# Shaping a nanobody against an HTH asnC-type domain-containing protein

The target is an HTH asnC-type domain-containing protein from Pseudomonadota.

Target sequence: MPSLDRYDRQLLRLLQQDASQSVKQLAEAVNLSTTPCWKRLKRLADEGYIRARVALLDPEKLGLGLSVFVQVKTQRHNNAWLEDFARKVMSFEEVVEFYRMSGEWDYMLRVVVRDIAAYDAFYKRLIASVDGLSDISSNFAMEQIKNTTALPIDY

Starting nanobody, numbered sequentially along the chain: QVQLQESGGGLVQAGGSLRLSCAASGSLSGFEFLGWYRQAPGKQRELVAAIASNGALYYANSVKGRFTISRDNAANTVYLQMNSLKPEDTAVYYCNVLERLSRIKQENYWGQGTQVTVSS

Here is the predicted structure of the unmutated complex.
Amino acid sequence: MPSLDRYDRQLLRLLQQDASQSVKQLAEAVNLSTTPCWKRLKRLADEGYIRARVALLDPEKLGLGLSVFVQVKTQRHNNAWLEDFARKVMSFEEVVEFYRMSGEWDYMLRVVVRDIAAYDAFYKRLIASVDGLSDISSNFAMEQIKNTTALPIDY
Amino acid sequence: QVQLQESGGGLVQAGGSLRLSCAASGSLSGFEFLGWYRQAPGKQRELVAAIASNGALYYANSVKGRFTISRDNAANTVYLQMNSLKPEDTAVYYCNVLERLSRIKQENYWGQGTQVTVSS
Repeated sequence: MPSLDRYDRQLLRLLQQDASQSVKQLAEAVNLSTTPCWKRLKRLADEGYIRARVALLDPEKLGLGLSVFVQVKTQRHNNAWLEDFARKVMSFEEVVEFYRMSGEWDYMLRVVVRDIAAYDAFYKRLIASVDGLSDISSNFAMEQIKNTTALPIDY
Repeated sequence: QVQLQESGGGLVQAGGSLRLSCAASGSLSGFEFLGWYRQAPGKQRELVAAIASNGALYYANSVKGRFTISRDNAANTVYLQMNSLKPEDTAVYYCNVLERLSRIKQENYWGQGTQVTVSS
């Protein structure tokens, strides 16, 4: 299995900060000529290290600055229920992260809404669409101190 | 059911202060979130300040350092101290409570609002 070398890691680090840079700019930043840099970038993309190229938006400017961390507990653990629950939760656009958890709680959702009233509206829709929930914990993110998509690539 | 009554609004000169009060008809011990919203003419309602059940505070960027939210559990009252008021703070201010009723039920209560007008 091909491994990432030093240049591959440097390119991925730069792309996580600013993916709008030209191949020439990236090549200069990592001390490669343009052709080898382009070939590496193409390989990294073809091999799936670069999942997508997207814009990162400012949620506060869009009025979507409230994150609620929702933990869910169920007494139903059969596979059919779990698949149906996951399908229903995935249909909510407010849910931007969804994890099956170890420990006391079964699932964790990160829900993004404009305010508490919008969260309550989401909450009611969730309860109406899913049966079998025994407990729900809502933990409001009162301050977002850090939120990054950058992975800690070592080298 | 919890009923909410705001008071303390009025007309004030820019740079002045007002203290808004929100009196609840019952205990606020079961709340998830206590908040103040405001709505200026022609604008969307916005969350101004809030207290979570664990005491954590929220303030909108436009009011940080000027507004202080607090509560008095004995009086079942939430306060908004507004200092260094600006004309852009002119709005109807609403008190809001999100109350947990059971492990999976919650309810959202609103006051009728109090007008704050800041003249230049």

All structures and mutation effects here come from computed predictions, not measurements.

## The CDR loops at target Asp135 and Met142

Trial 1. The model says A56I+R100F greatly weakens the interface. In the starting design, our first template, binder Ala56 rests on target Met142, while Arg100 forms a salt bridge with target Asp135 and a hydrogen bond to the target Ile136 backbone. Phenylalanine's side chain can make neither, a plausible cost, but the variant cannot be placed reliably.

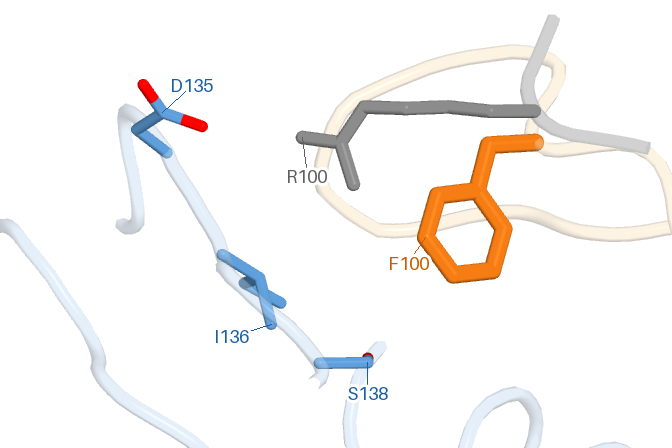
R100F overlaid on the template's pose, with the old side chain gray, the new one orange and target Asp135, Ile136 and Ser138 blue. The close-ups each come from a single predicted structure, whose polar contacts are dashed; only those that persist from model to model count as bonds in the text.

Trial 2. With R100L+I104Y, the nanobody is predicted to bind far less readily. Leucine removes the charge facing target Asp135, and tyrosine may crowd the spot where binder Ile104 meets target Asp135 and Ile136. The variant's placement is again uncertain, and the template stays.

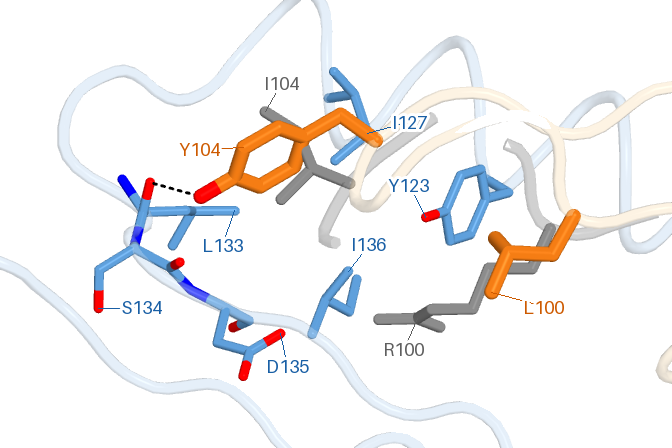
R100L+I104Y beside target Tyr123, Ile127 and Leu133 to Ile136.

Trial 3. Compared with the template, F33W+I104L is predicted to bind better. Binder Trp33 keeps phenylalanine's contacts with target Ile116, Phe140 and Met142, and its larger ring also reaches Leu66. Binder Leu104 adds target Leu133 and Ser134 to isoleucine's partners. The backbone hydrogen bond to target Tyr123 passes from binder position 104 to Lys105, and Arg100 loses its bond to target Ile136. Broader packing at either mutated site could explain the gain. Both mutations enter the template.

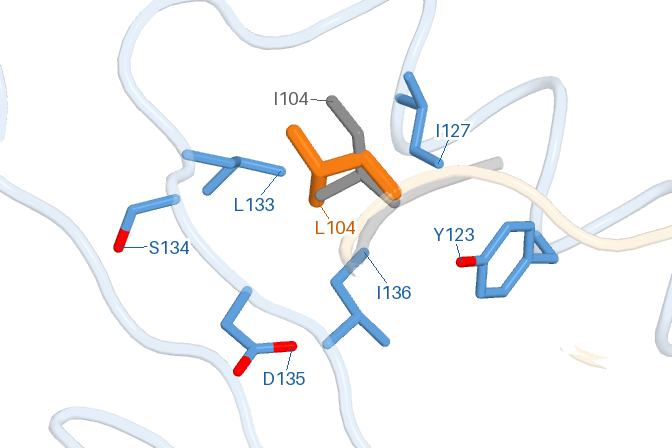
I104L beside target Tyr123, Ile127 and Leu133 to Ile136.

Trial 4. A50V+L104M leaves the modelled hold much looser. Binder Met104 keeps leucine's partners, while Val50 presses on target Met142, which alanine only grazes. Binder Trp33 loses that methionine, suggesting crowding. Arg100 regains its hydrogen bond, but binder Arg103 and Lys105 lose backbone bonds to the target. Neither mutation is kept.

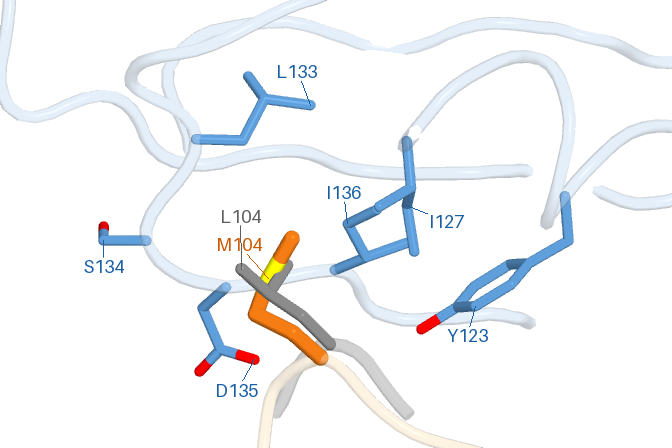
L104M with target Tyr123, Ile127 and Leu133 to Ile136.

## The target helix from Ile116 and its surroundings

Trial 5. For predicted binding, L104R+N108H is detrimental. Binder His108 keeps asparagine's contact with target Asp120, hydrogen-bonds to it and reaches Ala117. Binder Arg104 bonds to the target Leu133 backbone but gives up packing against Asp135 and Ile136. Binder Glu107 also approaches the like-charged target Asp120. Lost packing and repulsion may outweigh the new bonds, and the template stands.

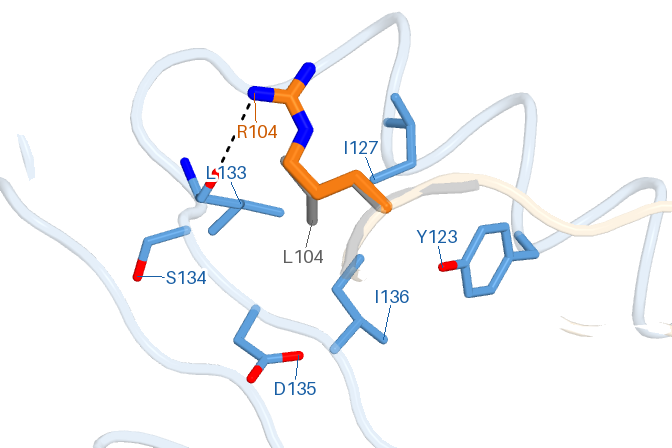
L104R near target Tyr123, Ile127 and Leu133 to Ile136.

Trial 6. The model says I51S+N96F weakens the interface. Before and after, these binder positions only skim target Met142 and Ile116, respectively. Elsewhere, binder Leu98 and Gln106 lose contacts with target Asp120, so the harm may be indirect, through altered support for the loops. The pair is dropped.

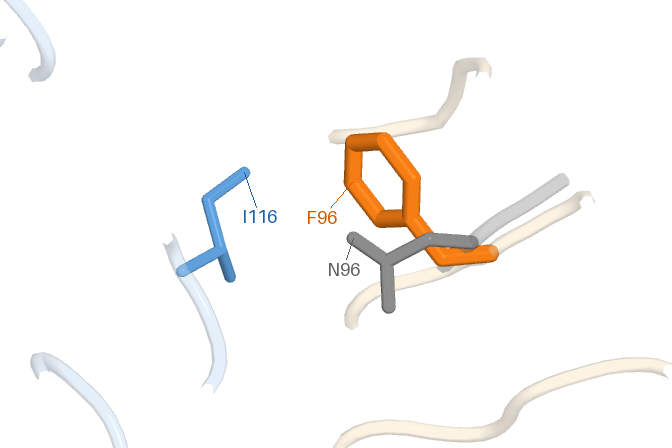
N96F next to target Ile116.

Trial 7. With E32L+Y58K, the nanobody is expected to bind more readily. Binder Lys58 lies against target Met142 as tyrosine does, and Leu32, like glutamate, hardly reaches target Phe140. Binder Lys105 loses its backbone bond to target Tyr123. These contacts do not explain the improvement. The variant becomes the template.

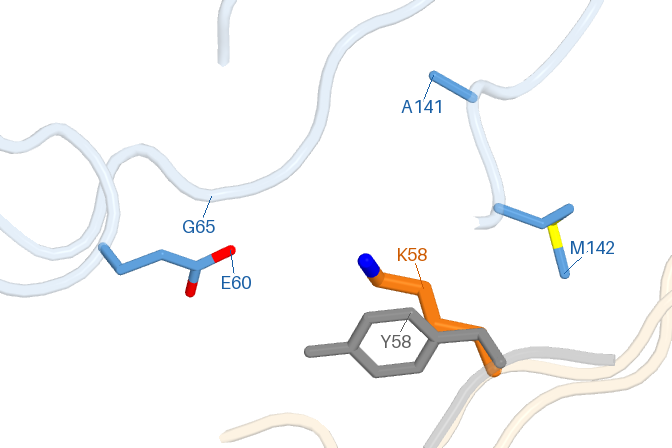
Y58K with target Glu60, Gly65, Ala141 and Met142.

Trial 8. Against this template, A50F+N108R is predicted to bind far worse. Binder Arg108 adds target Ala117 to the Asp120 contact. Binder Phe50 moves onto target Met142 and Trp33 loses it, as with Val50, which again suggests that position 50 needs to be small. Binder Tyr37 also loses target Asp115 and its hydrogen bond to the Ile116 backbone. Neither mutation is retained.

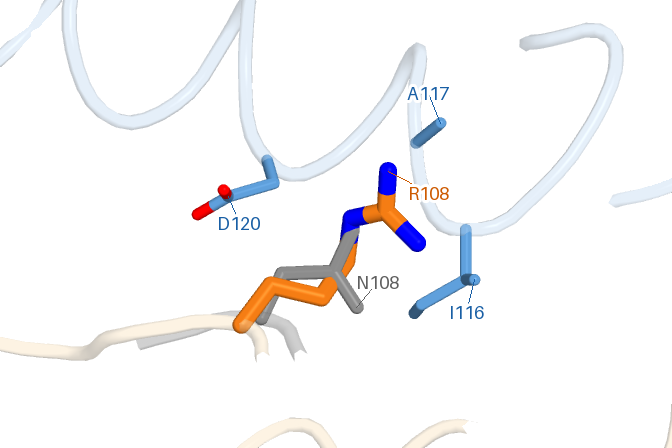
N108R beside target Ile116, Ala117 and Asp120.

Trial 9. L32Q+K105S leaves the computed hold about as it was. Binder position 32 remains peripheral, whether nonpolar or polar. Binder Ser105 gains a hydrogen bond to target Tyr123 through its backbone, while binder Gln44 loses one to target Arg114. These changes may offset each other, and the template is unchanged.

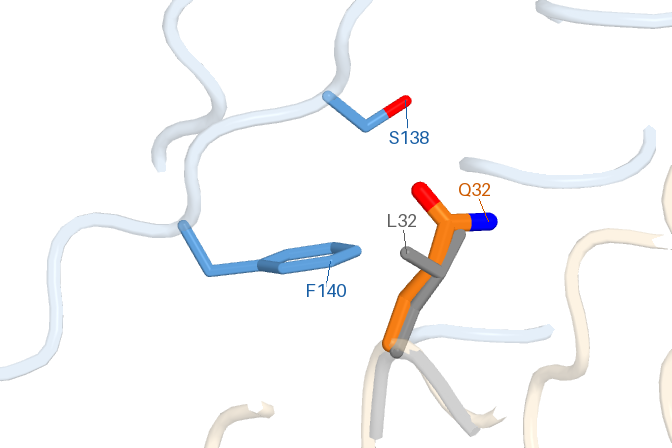
L32Q near target Ser138 and Phe140.

## CDR3 and CDR2 along the target's helix and strand

Trial 10. For predicted binding, R100H+L104Q is strongly detrimental. Binder His100, shorter than arginine and mostly uncharged, loses the salt bridge to target Asp135. Binder Gln104 makes hydrogen bonds with target Tyr123 and Leu133 but sheds most of leucine's packing, which in this template includes target Ile127. Binder Tyr37 loses the same contacts as in trial 8. The new bonds apparently cannot cover these losses, and the pair is discarded.

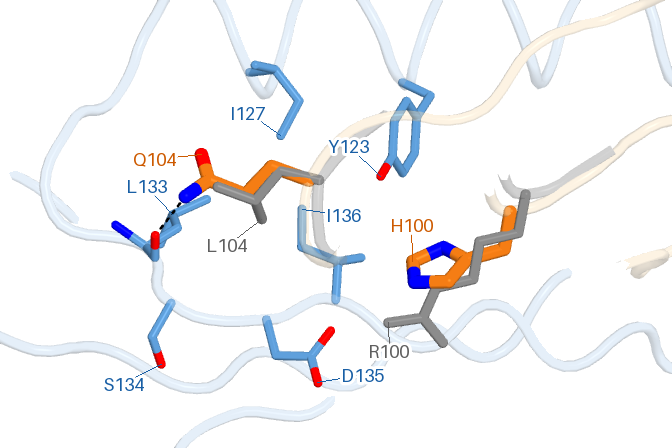
R100H+L104Q with target Tyr123, Ile127 and Leu133 to Ile136.

Trial 11. The model says E99L+N108L strengthens the interface. Where binder Asn108 meets only target Asp120, leucine also covers Ile116 and Ala117, a nonpolar patch suited to it. Binder Gln106 gains a hydrogen bond to target Ser138, and Glu107 a salt bridge to target Lys124, although Leu98 leaves target Ile116 and Asp120. Binder position 99 has no stable contact in either form, but could contribute through loop shape or charge. Both mutations join the template.

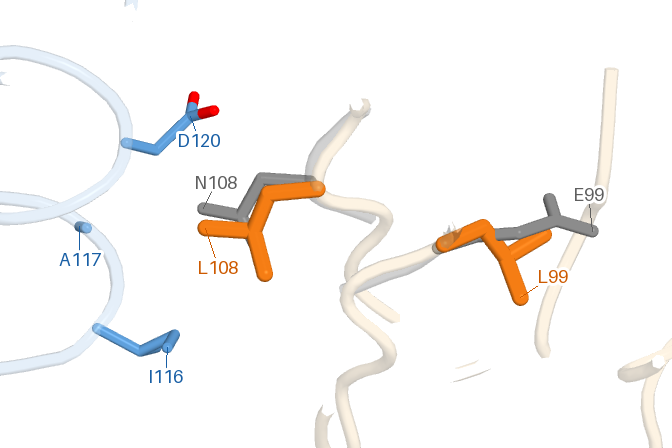
E99L+N108L with target Ile116, Ala117 and Asp120.

Trial 12. With I51V+R103K, the nanobody is predicted to bind much as before. Binder position 51 still just brushes target Met142. Binder Lys103 loses arginine's salt bridge to target Asp135 but keeps the packing there and the backbone bond to Ile136, suggesting that this bridge is dispensable. The template stays.

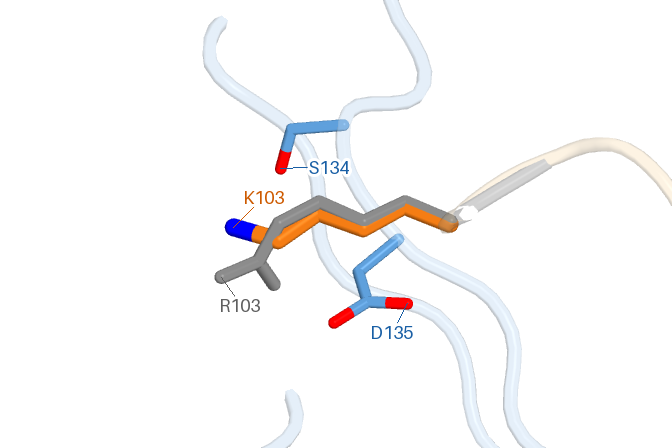
R103K beside target Ser134 and Asp135.

Trial 13. Compared with the template, A56L+Q106M has roughly equivalent predicted binding. Binder Leu56 touches target Met142 just as alanine does. Binder Met106 stays on target Tyr123 and exchanges the Ser138 hydrogen bond for packing against Tyr119, perhaps an even trade. Neither mutation is adopted.

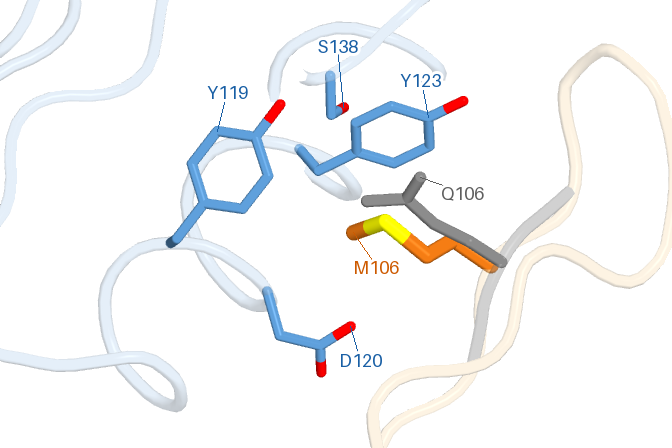
Q106M among target Tyr119, Asp120, Tyr123 and Ser138.

Trial 14. K58Y+L104A leaves the modelled hold looser. The restored binder Tyr58 makes only glancing contact with target Met142. Binder Ala104 keeps the template's backbone bond to target Tyr123, but of leucine's packing partners it retains only Ile136. Alanine is probably too small here, though position 58 may share the blame. The template stands.

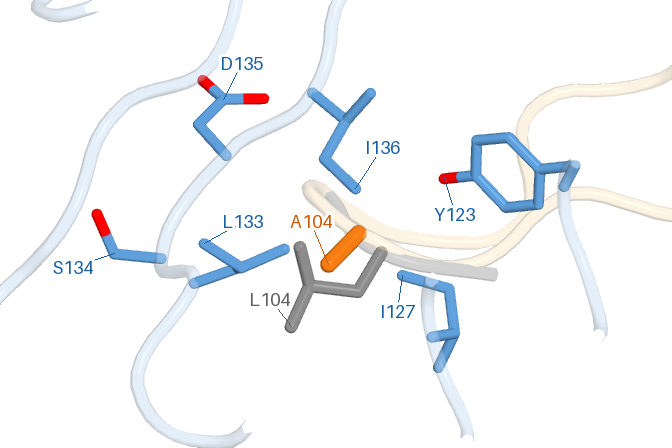
L104A near target Tyr123, Ile127 and Leu133 to Ile136.

Trial 15. For predicted binding, L57M+L98V is about neutral. Binder position 57 stays at the fringe of target Met142. Binder Val98 keeps target Phe140 and swaps Tyr119 for Ile116, while binder Leu32 settles against target Phe140. This surface seems to accept either aliphatic side chain at position 98. The pair is not carried forward.

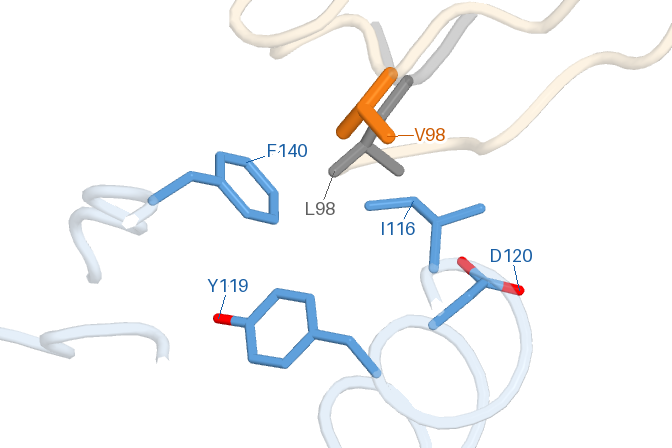
L98V among target Ile116, Tyr119, Asp120 and Phe140.

## The whole interface

The best design carries E32L+F33W+Y58K+E99L+I104L+N108L. It is predicted to bind far better than the start, and its interface is modelled with confidence.

Final sequence: QVQLQESGGGLVQAGGSLRLSCAASGSLSGFLWLGWYRQAPGKQRELVAAIASNGALKYANSVKGRFTISRDNAANTVYLQMNSLKPEDTAVYYCNVLLRLSRLKQELYWGQGTQVTVSS

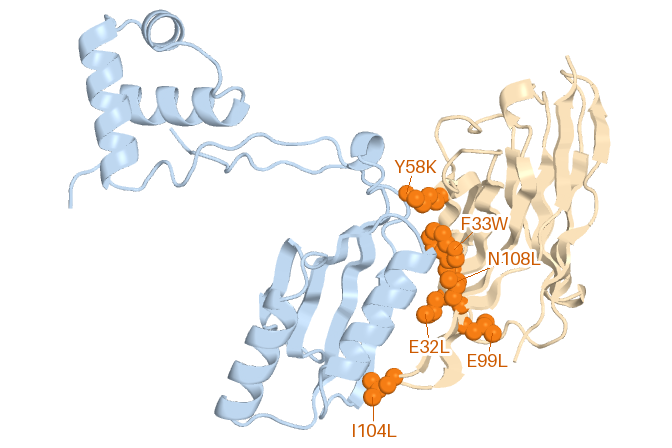
The final complex, with the target pale blue, the binder pale orange and side chains that differ from the start as orange spheres.

Because mutations come in pairs, preferences at single positions are inferences. The predictions favor broad nonpolar packing: a large aromatic at binder position 33 against target Leu66, Ile116, Phe140 and Met142, leucine at 104 against target Ile127 and Leu133 to Ile136, and leucine at 108 over target Ile116 and Ala117. They also favor keeping two polar anchors, binder Arg100 at target Asp135 and binder Tyr37 at the target Ile116 backbone.

Binder positions 98, 103 and 106 appear to tolerate moderate changes. The predictions argue against enlarging binder Ala50, replacing Arg100, or making position 104 tiny, polar or charged, even when that brings a new hydrogen bond.